# A minibinder interface on a Bacteroidota cytochrome c

The target is a cytochrome c from Bacteroidota, a member of a family of heme proteins that carry electrons. The site combines a helical stretch with neighbouring loops, and a 93-residue minibinder meets it with helices 1 and 4. All structures and binding effects described here are computed, and none has been measured.

Target sequence: MNIKKYGLLLMLFCFFYSGLHAQTKKNTTHSGSAASIARGKIVYANICLACHMADGGGVQNMNPPLTQTTYVLGNKTALIKIVLNGFKEDVEINGQTYSNNMTPHSDLKDQQIADVLTYVRKSFGNKAGAISMVEVKKVRAANVAPAK

Starting binder: EKLKKIKKSFAKTMAKQMNKRFRRLGGPDGVDYFSPSFVYQLLTSDPKTFEKLFKEKFERLKKSLGNFDPKDLKTLKIQFYQNLLEFRKTYGF

Here is the predicted structure of the unmutated complex.
Amino acid sequence: MNIKKYGLLLMLFCFFYSGLHAQTKKNTTHSGSAASIARGKIVYANICLACHMADGGGVQNMNPPLTQTTYVLGNKTALIKIVLNGFKEDVEINGQTYSNNMTPHSDLKDQQIADVLTYVRKSFGNKAGAISMVEVKKVRAANVAPAK
Amino acid sequence: EKLKKIKKSFAKTMAKQMNKRFRRLGGPDGVDYFSPSFVYQLLTSDPKTFEKLFKEKFERLKKSLGNFDPKDLKTLKIQFYQNLLEFRKTYGF
């Protein structure tokens, strides 16, 4: 009698409404990686969005998706080089060919590249680690034209 | 001034993308259905005007296509709308 009476009242009045409160804490507490994602979203809107689309899904036969690809989820150095140097060859992802060239973005600052790649690696269903400005700086400093 | 350049650059790229995709749906070659100036208008209009212009544009496009897969036009419309919304939200619209 006591457990049934108290459990029902508490569930109806207190704890179910309080459960919705927990979602807002994540939205109101931004620091470090969250700040990088927020800055990266702005860089994405300015530089990437027109070609890779709002959902990161790209355009069939034109611009490759950013969702769950070995390019995005794989080697950080290779990914940073793609942003710095562009990509002028056809790309095949899961049996689909994407033929639009990606222009170089070497005019972006190291922090901007770190932020936008962190945004991409943590958005669109991707669950990969952040990219730091230090990592971008190292890759840019070592970035030389391909031998071929 | 920098924001104006960003909006114009996005509008130009987006218009090119949309025209290429519309031609793949069967739109006539050599006719651009999406101008950079129209996309810029969509980016810079108030929310009510934006919704009206977008809706009217796609009703006209739907009528201009003969035989097409309705799914392809719907996909194009949704992606274009979401891109415009995302860009507008980034800059406080």
């Amino acid at each position: 009698m006591n457990i049934k009476k108290y459990g029902l009242l508490l569930m109806l009045f207190c704890f179910f409404y309080s459960g919705l409160h927990a979602q807002t804490k994540k939205n109101t507490t931004h620091s470090g990686s969250a700040a990088s994602i927020a800055r990266g979203k702005i860089v994405y809107a300015n530089i990437c969005l027109a070609c890779h689309m709002a959902d990161g899904g790209g355009v069939q036969n034109m611009n490759p998706p950013l969702t769950q690809t070995t390019y995005v989820l794989g080697n950080k150095t290779a990914l940073i080089k793609i942003v710095l140097n562009g990509f002028k060859e056809d790309v095949e992802i899961n049996g689909q060919t994407y033929s639009n060239n990606m222009t170089p973005h070497s005019d972006l600052k190291d922090q901007q590249i770190a932020d936008v790649l962190t945004y991409v690696r943590k958005s669109f269903g991707n669950k990969a680690g952040a990219i730091s400005m230090v990592e971008v700086k190292k890759v840019r400093a070592a970035n030389v034209a391909p031998a071929k | 001034e920098k924001l104006k350049k960003i909006k114009k650059s996005f509008a130009k790229t987006m218009a090119k993308q949309m025209n290429k995709r519309f031609r793949r749906l069967g739109g006539p070659d050599g006719v651009d259905y999406f101008s950079p100036s129209f996309v810029y208008q969509l980016l810079t209009s108030d929310p009510k005007t934006f919704e009206k212009l977008f809706k009217e544009k796609f009703e006209r496009l739907k009528k201009s296509l003969g035989n097409f897969d309705p799914k392809d036009l719907k996909t194009l419309k949704i992606q274009f709308y979401q891109n415009l919304l995302e860009f507008r939200k980034t800059y406080g619209f």

Each mutant changes one binder residue in the running best, which is initially the starting binder.

## Around the target's Leu49 and Ala50

Met14Ser shortens a helix 1 residue that rests against the target's Ala50. Computed against the running best, the outcome is positive for binding, and this mutant becomes the running best. Serine only grazes Ala50, so the contacts do not explain the gain, though they suggest that a long hydrophobic side chain is unnecessary here.

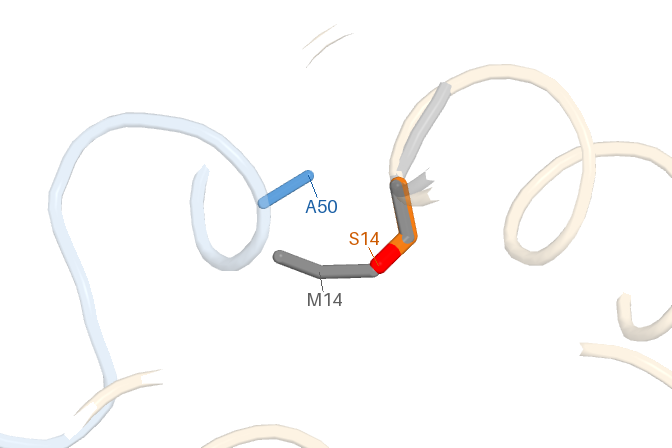
Met14Ser by the target's Ala50, with the old binder laid onto the new pose; the old side chain is gray, the new one orange and target residues blue. In every panel, a dashed line is a polar contact in that particular model; a bond that most other predictions lack is treated as absent in the text.

Phe10Val replaces a helix 1 ring that covers the target's Leu49 and Ala50. The binder with this mutation should bind far less avidly than the running best, and it is set aside. The model cannot place it reliably on the target. Valine is still hydrophobic, but probably too short to cover the same patch.

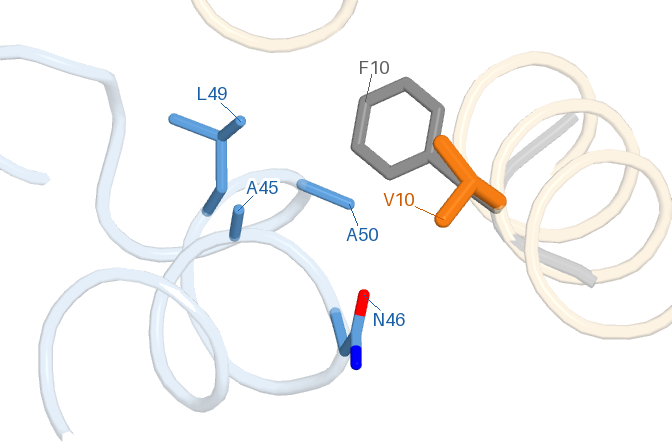
Phe10Val laid onto the earlier pose, with the target's Ala45, Asn46, Leu49 and Ala50.

Asn83Gln lengthens a helix 4 residue that hydrogen-bonds to the target backbone at Leu49 and Ala54 and lies against Leu49 and Met53. The complex is predicted to weaken greatly, so Asn83 stays. No dependable binding mode emerges. The extra methylene likely pushes the amide out of register with backbone atoms that have little freedom to follow.

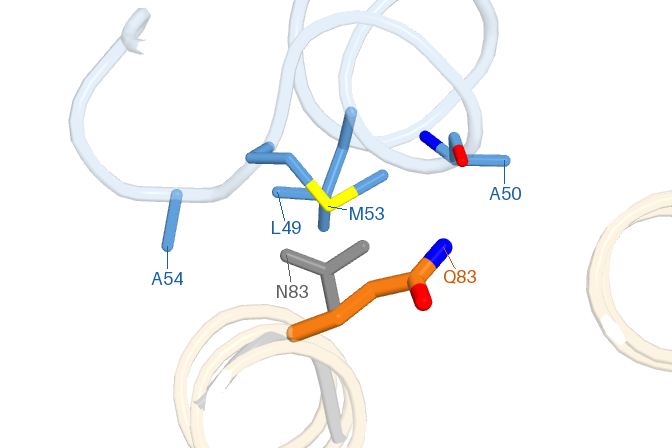
Asn83Gln laid onto the earlier pose, with the target's Leu49, Ala50, Met53 and Ala54.

Asn83Asp keeps the length of that backbone-bonding side chain but turns its amide into a carboxylate. With this change, the binder is expected to bind much more loosely, and the mutant is dropped. Its placement is also uncertain. Aspartate cannot donate hydrogen bonds and would bring charge next to hydrophobic residues. Taken with the glutamine result, this suggests that both length and chemistry matter.

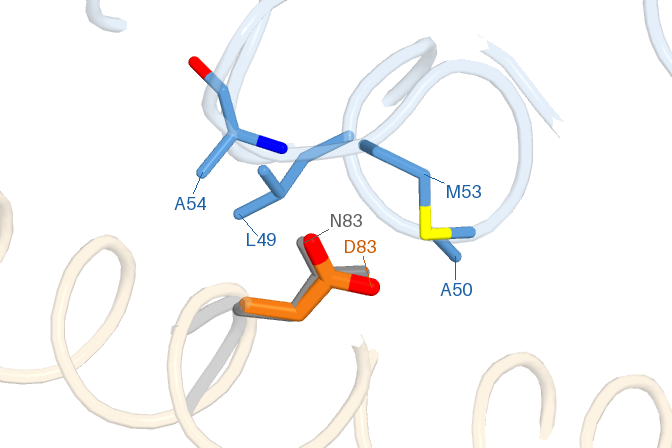
Asn83Asp laid onto the earlier pose, with the target's Leu49, Ala50, Met53 and Ala54.

Phe10Arg puts a long, charged side chain in place of the ring over the target's Leu49 and Ala50. The predicted effect on binding is strongly unfavorable, and Phe10 remains. There is no trustworthy pose to inspect. Arginine has the reach that valine lacks, so the patch seems to need bulk and hydrophobic character together.

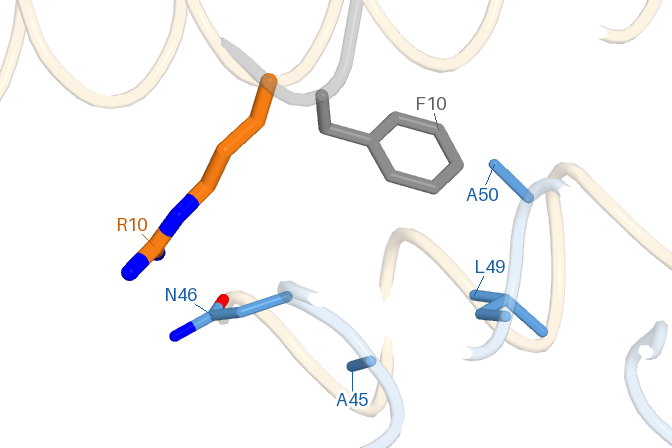
Phe10Arg laid onto the earlier pose, with the target's Ala45, Asn46, Leu49 and Ala50.

## The target's loop from Met53 to Asn63

Gln79Val changes a helix 4 residue that leans on the target's Met53 and hydrogen-bonds to the backbone of Gly58. Against the running best, the computed outcome is sharply negative for binding, and the mutation is discarded. The docking becomes doubtful. A short, nonpolar side chain cannot make the Gly58 bond, which may account for the loss.

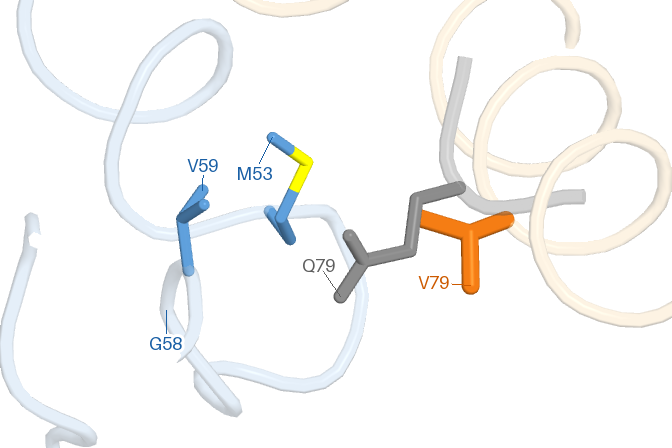
Gln79Val with the target's Met53, Gly58 and Val59.

Arg21Phe introduces a ring on helix 1, where arginine lies across the target's Val59 and Met62. This binder should bind far less avidly than the running best and is not kept. Phenylalanine still meets Val59 but loses Met62. A rigid ring may follow the loop surface less well than a long, flexible chain.

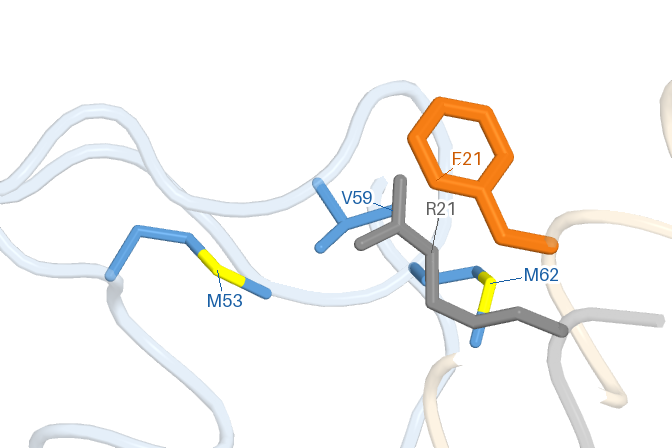
Arg21Phe with the target's Met53, Val59 and Met62.

Arg21Val puts a small, branched residue at the same position over the target's Val59 and Met62. Owing to the mutation, the modelled complex weakens, so Arg21 stays. Valine touches both residues, leaving no lost partner to explain the decline. Arginine's length or polar tip may contribute something further.

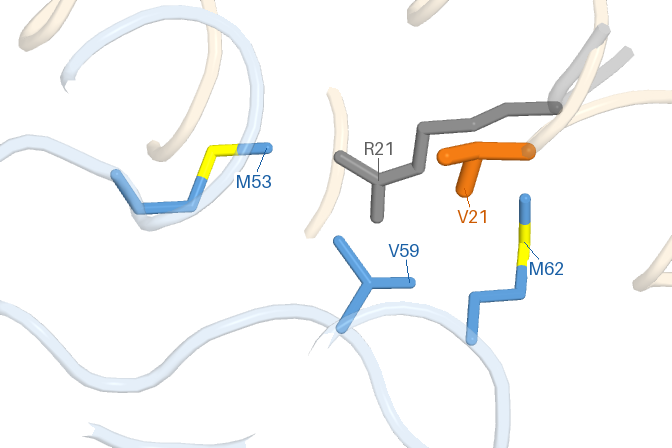
Arg21Val with the target's Met53, Val59 and Met62.

Gln79Met swaps the amide that bonds to the target's Gly58, beside Met53, for a thioether of similar reach. With methionine in place, the binder is predicted to bind much more loosely, and Gln79 is retained. The model settles on no reliable arrangement. Since restoring length does not rescue a nonpolar residue, the missing hydrogen-bond donor is the likelier problem.

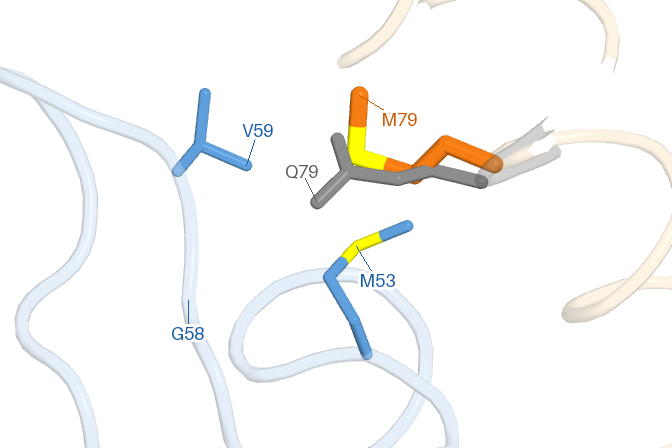
Gln79Met with the target's Met53, Gly58 and Val59.

## Binder helix 4 and the nearby Arg21

Thr90Arg enlarges a helix 4 residue nestled against the target's Ile42 and Ala45. Its predicted effect on binding is highly unfavorable, and it is not carried forward. The mutant's position on the target is unresolved. Arginine may be too large for this close hydrophobic contact, and the target's nearby Lys41 could repel it.

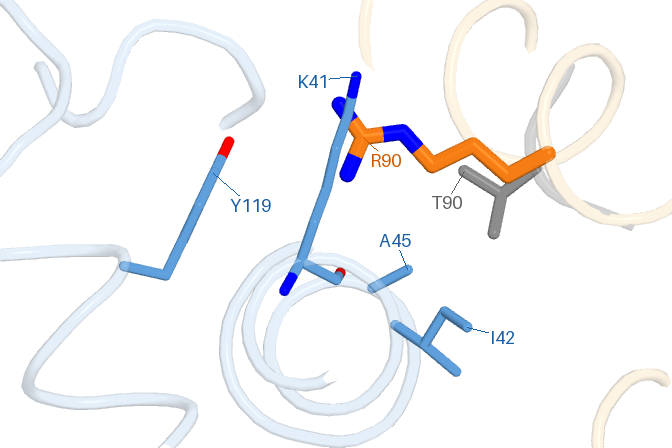
Thr90Arg laid onto the earlier pose, with the target's Lys41, Ile42, Ala45 and Tyr119.

Gln79Lys places a positive charge on the residue that contacts the target's Met53 and Gly58 backbone. The computed outcome is positive for binding, and the running best now carries Ser14 and Lys79. Lysine preserves both interactions and adds a salt bridge to the target's Asp55, a plausible source of the gain.

Contacts on helix 1 shift too and may contribute. The binder's Arg21 gains hydrogen bonds to the target's Ala50 backbone and Asn63. The binder's Gln17 switches its bond from Asn63 to the target's Asn100, and the binder's Lys20 leaves the target's Met62.

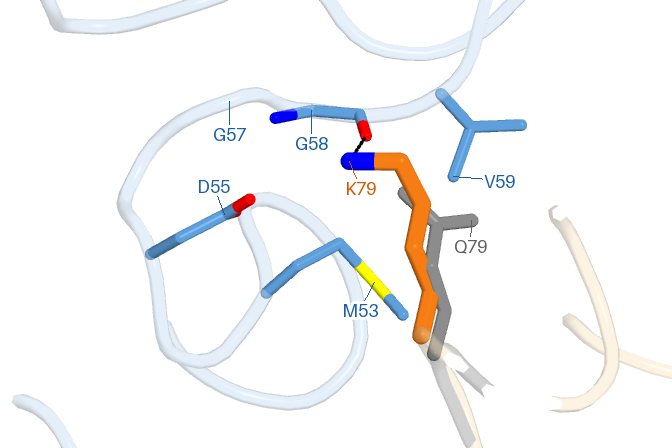
Gln79Lys with the target's Met53, Asp55, Gly57, Gly58 and Val59.

Lys79Leu removes the side chain that now engages the target's Met53, Asp55 and Gly58. The mutant should bind far less avidly than the running best, so Lys79 stays. Leucine merely brushes Met53 and Gly58, with neither salt bridge nor hydrogen bond. As with valine and methionine, hydrophobicity seems a poor substitute for a donor at this loop.

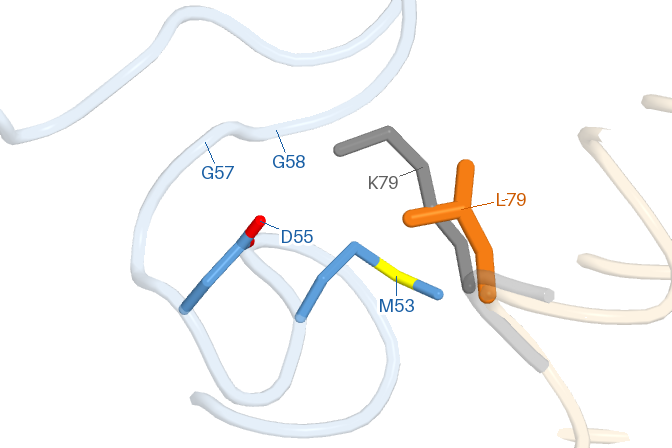
Lys79Leu with the target's Met53, Asp55, Gly57 and Gly58.

Arg21Gln shortens and neutralizes the helix 1 residue that spans the target's Val59 and Met62 and now bonds to Asn63 and the Ala50 backbone. The complex is predicted to weaken, and the mutation is left behind. Glutamine keeps the Val59 and Met62 contacts but loses the hydrogen bonds.

Nearby, the binder's Gln17 and Arg24 lose their bonds to the target's Asn100 and Ser99, respectively. The binder's Lys20 comes to rest on the target's Met62, and Arg24 on the target's Asn61. All the replacements at position 21 fit the idea that arginine supplies a useful combination of reach and polarity.

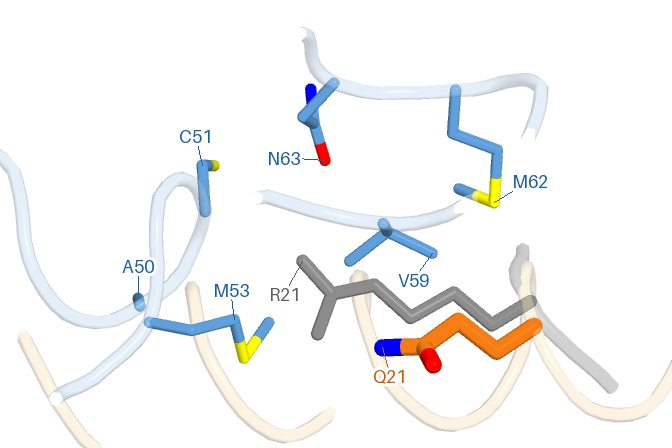
Arg21Gln with the target's Ala50, Cys51, Met53, Val59, Met62 and Asn63.

Glu86Phe replaces a helix 4 residue that forms a salt bridge with the target's Lys41 and touches Leu49 and Ala54. With this mutation, the binder is predicted to bind more tightly, and Phe86 joins Ser14 and Lys79 in the running best. The salt bridge is gone, but the ring lies against the target's Lys41, Tyr44, Ala45, Leu49 and Ala54. Covering this largely nonpolar surface probably outweighs an ion pair that must compete with water.

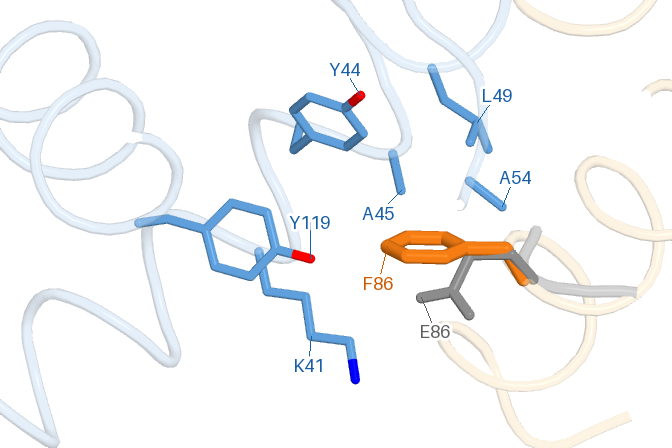
Glu86Phe with the target's Lys41, Tyr44, Ala45, Leu49, Ala54 and Tyr119.

## Along binder helix 1

Ile6Ala trims a residue that, in the running best, only skims the target's Asn46. The predicted effect on binding is essentially null, and the running best keeps Ile6. Alanine makes the same marginal contact, suggesting that this position contributes little.

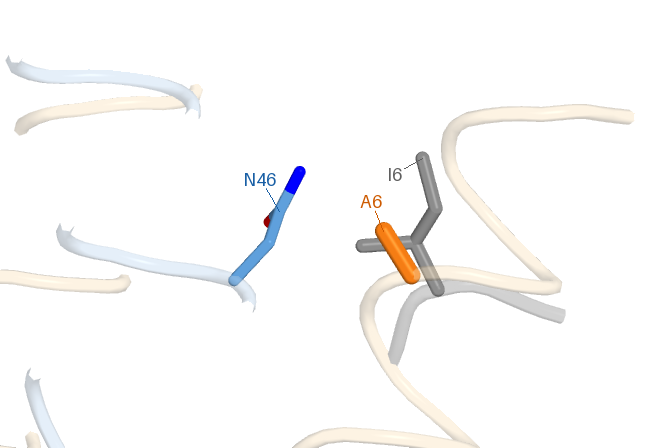
Ile6Ala with the target's Asn46.

Thr13Ala shrinks a residue that sits against the target's Ala50. Computed against the running best, the outcome is about flat for binding, and Thr13 is retained. The Ala50 contact fades, while the binder's Arg21 gains a hydrogen bond to the target's Cys51 backbone and a contact with Met53. These changes may offset each other, or the threonine contact may simply matter little.

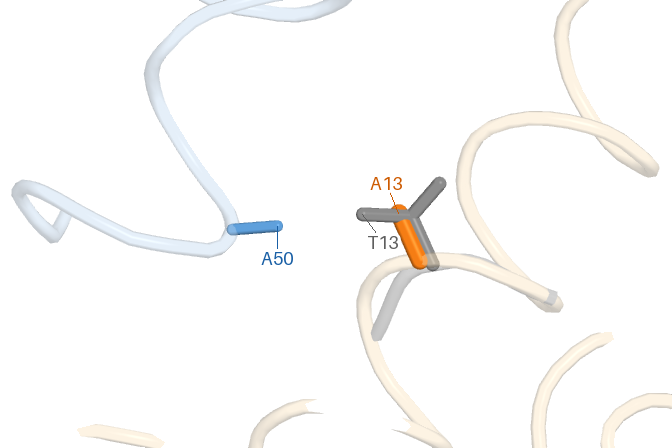
Thr13Ala with the target's Ala50.

Gln17Asn takes a methylene out of a residue that touches the target's Cys51 and hydrogen-bonds to Asn100. This binder should bind far less avidly than the running best, so Gln17 stays. Asparagine loses both partners and bonds to the target's Ala50 backbone instead. The shorter amide apparently cannot reach Asn100, and its new bond does not seem to compensate.

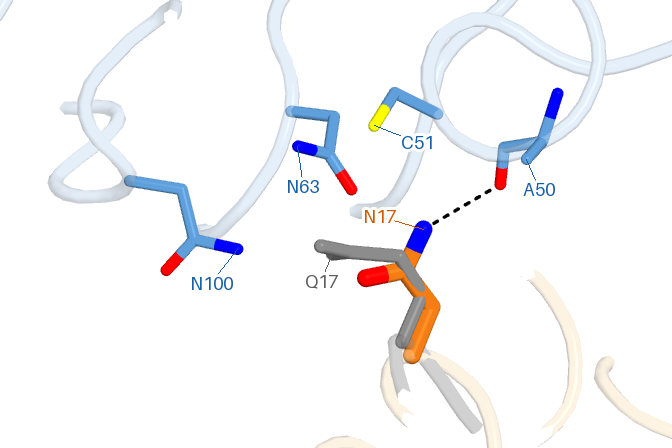
Gln17Asn with the target's Ala50, Cys51, Asn63 and Asn100.

## The whole interface

The best design overall carries Met14Ser, Gln79Lys and Glu86Phe. It is predicted to bind far better than the starting binder, and its interface is modelled with confidence.

Final binder: EKLKKIKKSFAKTSAKQMNKRFRRLGGPDGVDYFSPSFVYQLLTSDPKTFEKLFKEKFERLKKSLGNFDPKDLKTLKIKFYQNLLFFRKTYGF

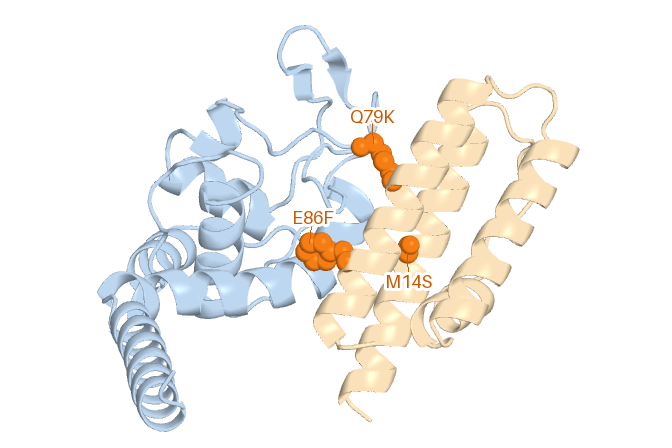
The final complex, with the target pale blue, the binder pale orange and the side chains that differ from the start as orange spheres.

The predictions favor broad hydrophobic cover on the target's helical stretch, with the binder's Phe10 over Leu49 and Ala50 and Phe86 over the patch around Tyr44, Ala45 and Leu49. The compact binder residue Thr90 fits against the target's Ile42 and Ala45. The binder's Phe87 also touches the target's Ala45 and Leu49, and Tyr91 bonds to Asn46, although neither is tested by mutation.

Toward the loops, the predictions favor hydrogen-bond donors of the proper length. The binder's Asn83 meets the target backbone at Leu49 and Ala54, and Lys79 reaches Asp55 and Gly58. The binder's Arg21 spans the target's Val59 and Met62 while bonding to Ala50 and Asn63, and Gln17 extends to Asn100. Binder positions 6 and 13 tolerate alanine, and position 14 does better with serine than methionine.

The changes to avoid, by these predictions, are nonpolar residues at binder positions 21 and 79, glutamine at 21, valine or arginine at 10, and arginine at 90. Even conservative swaps, such as glutamine or aspartate at 83 and asparagine at 17, carry a large predicted cost.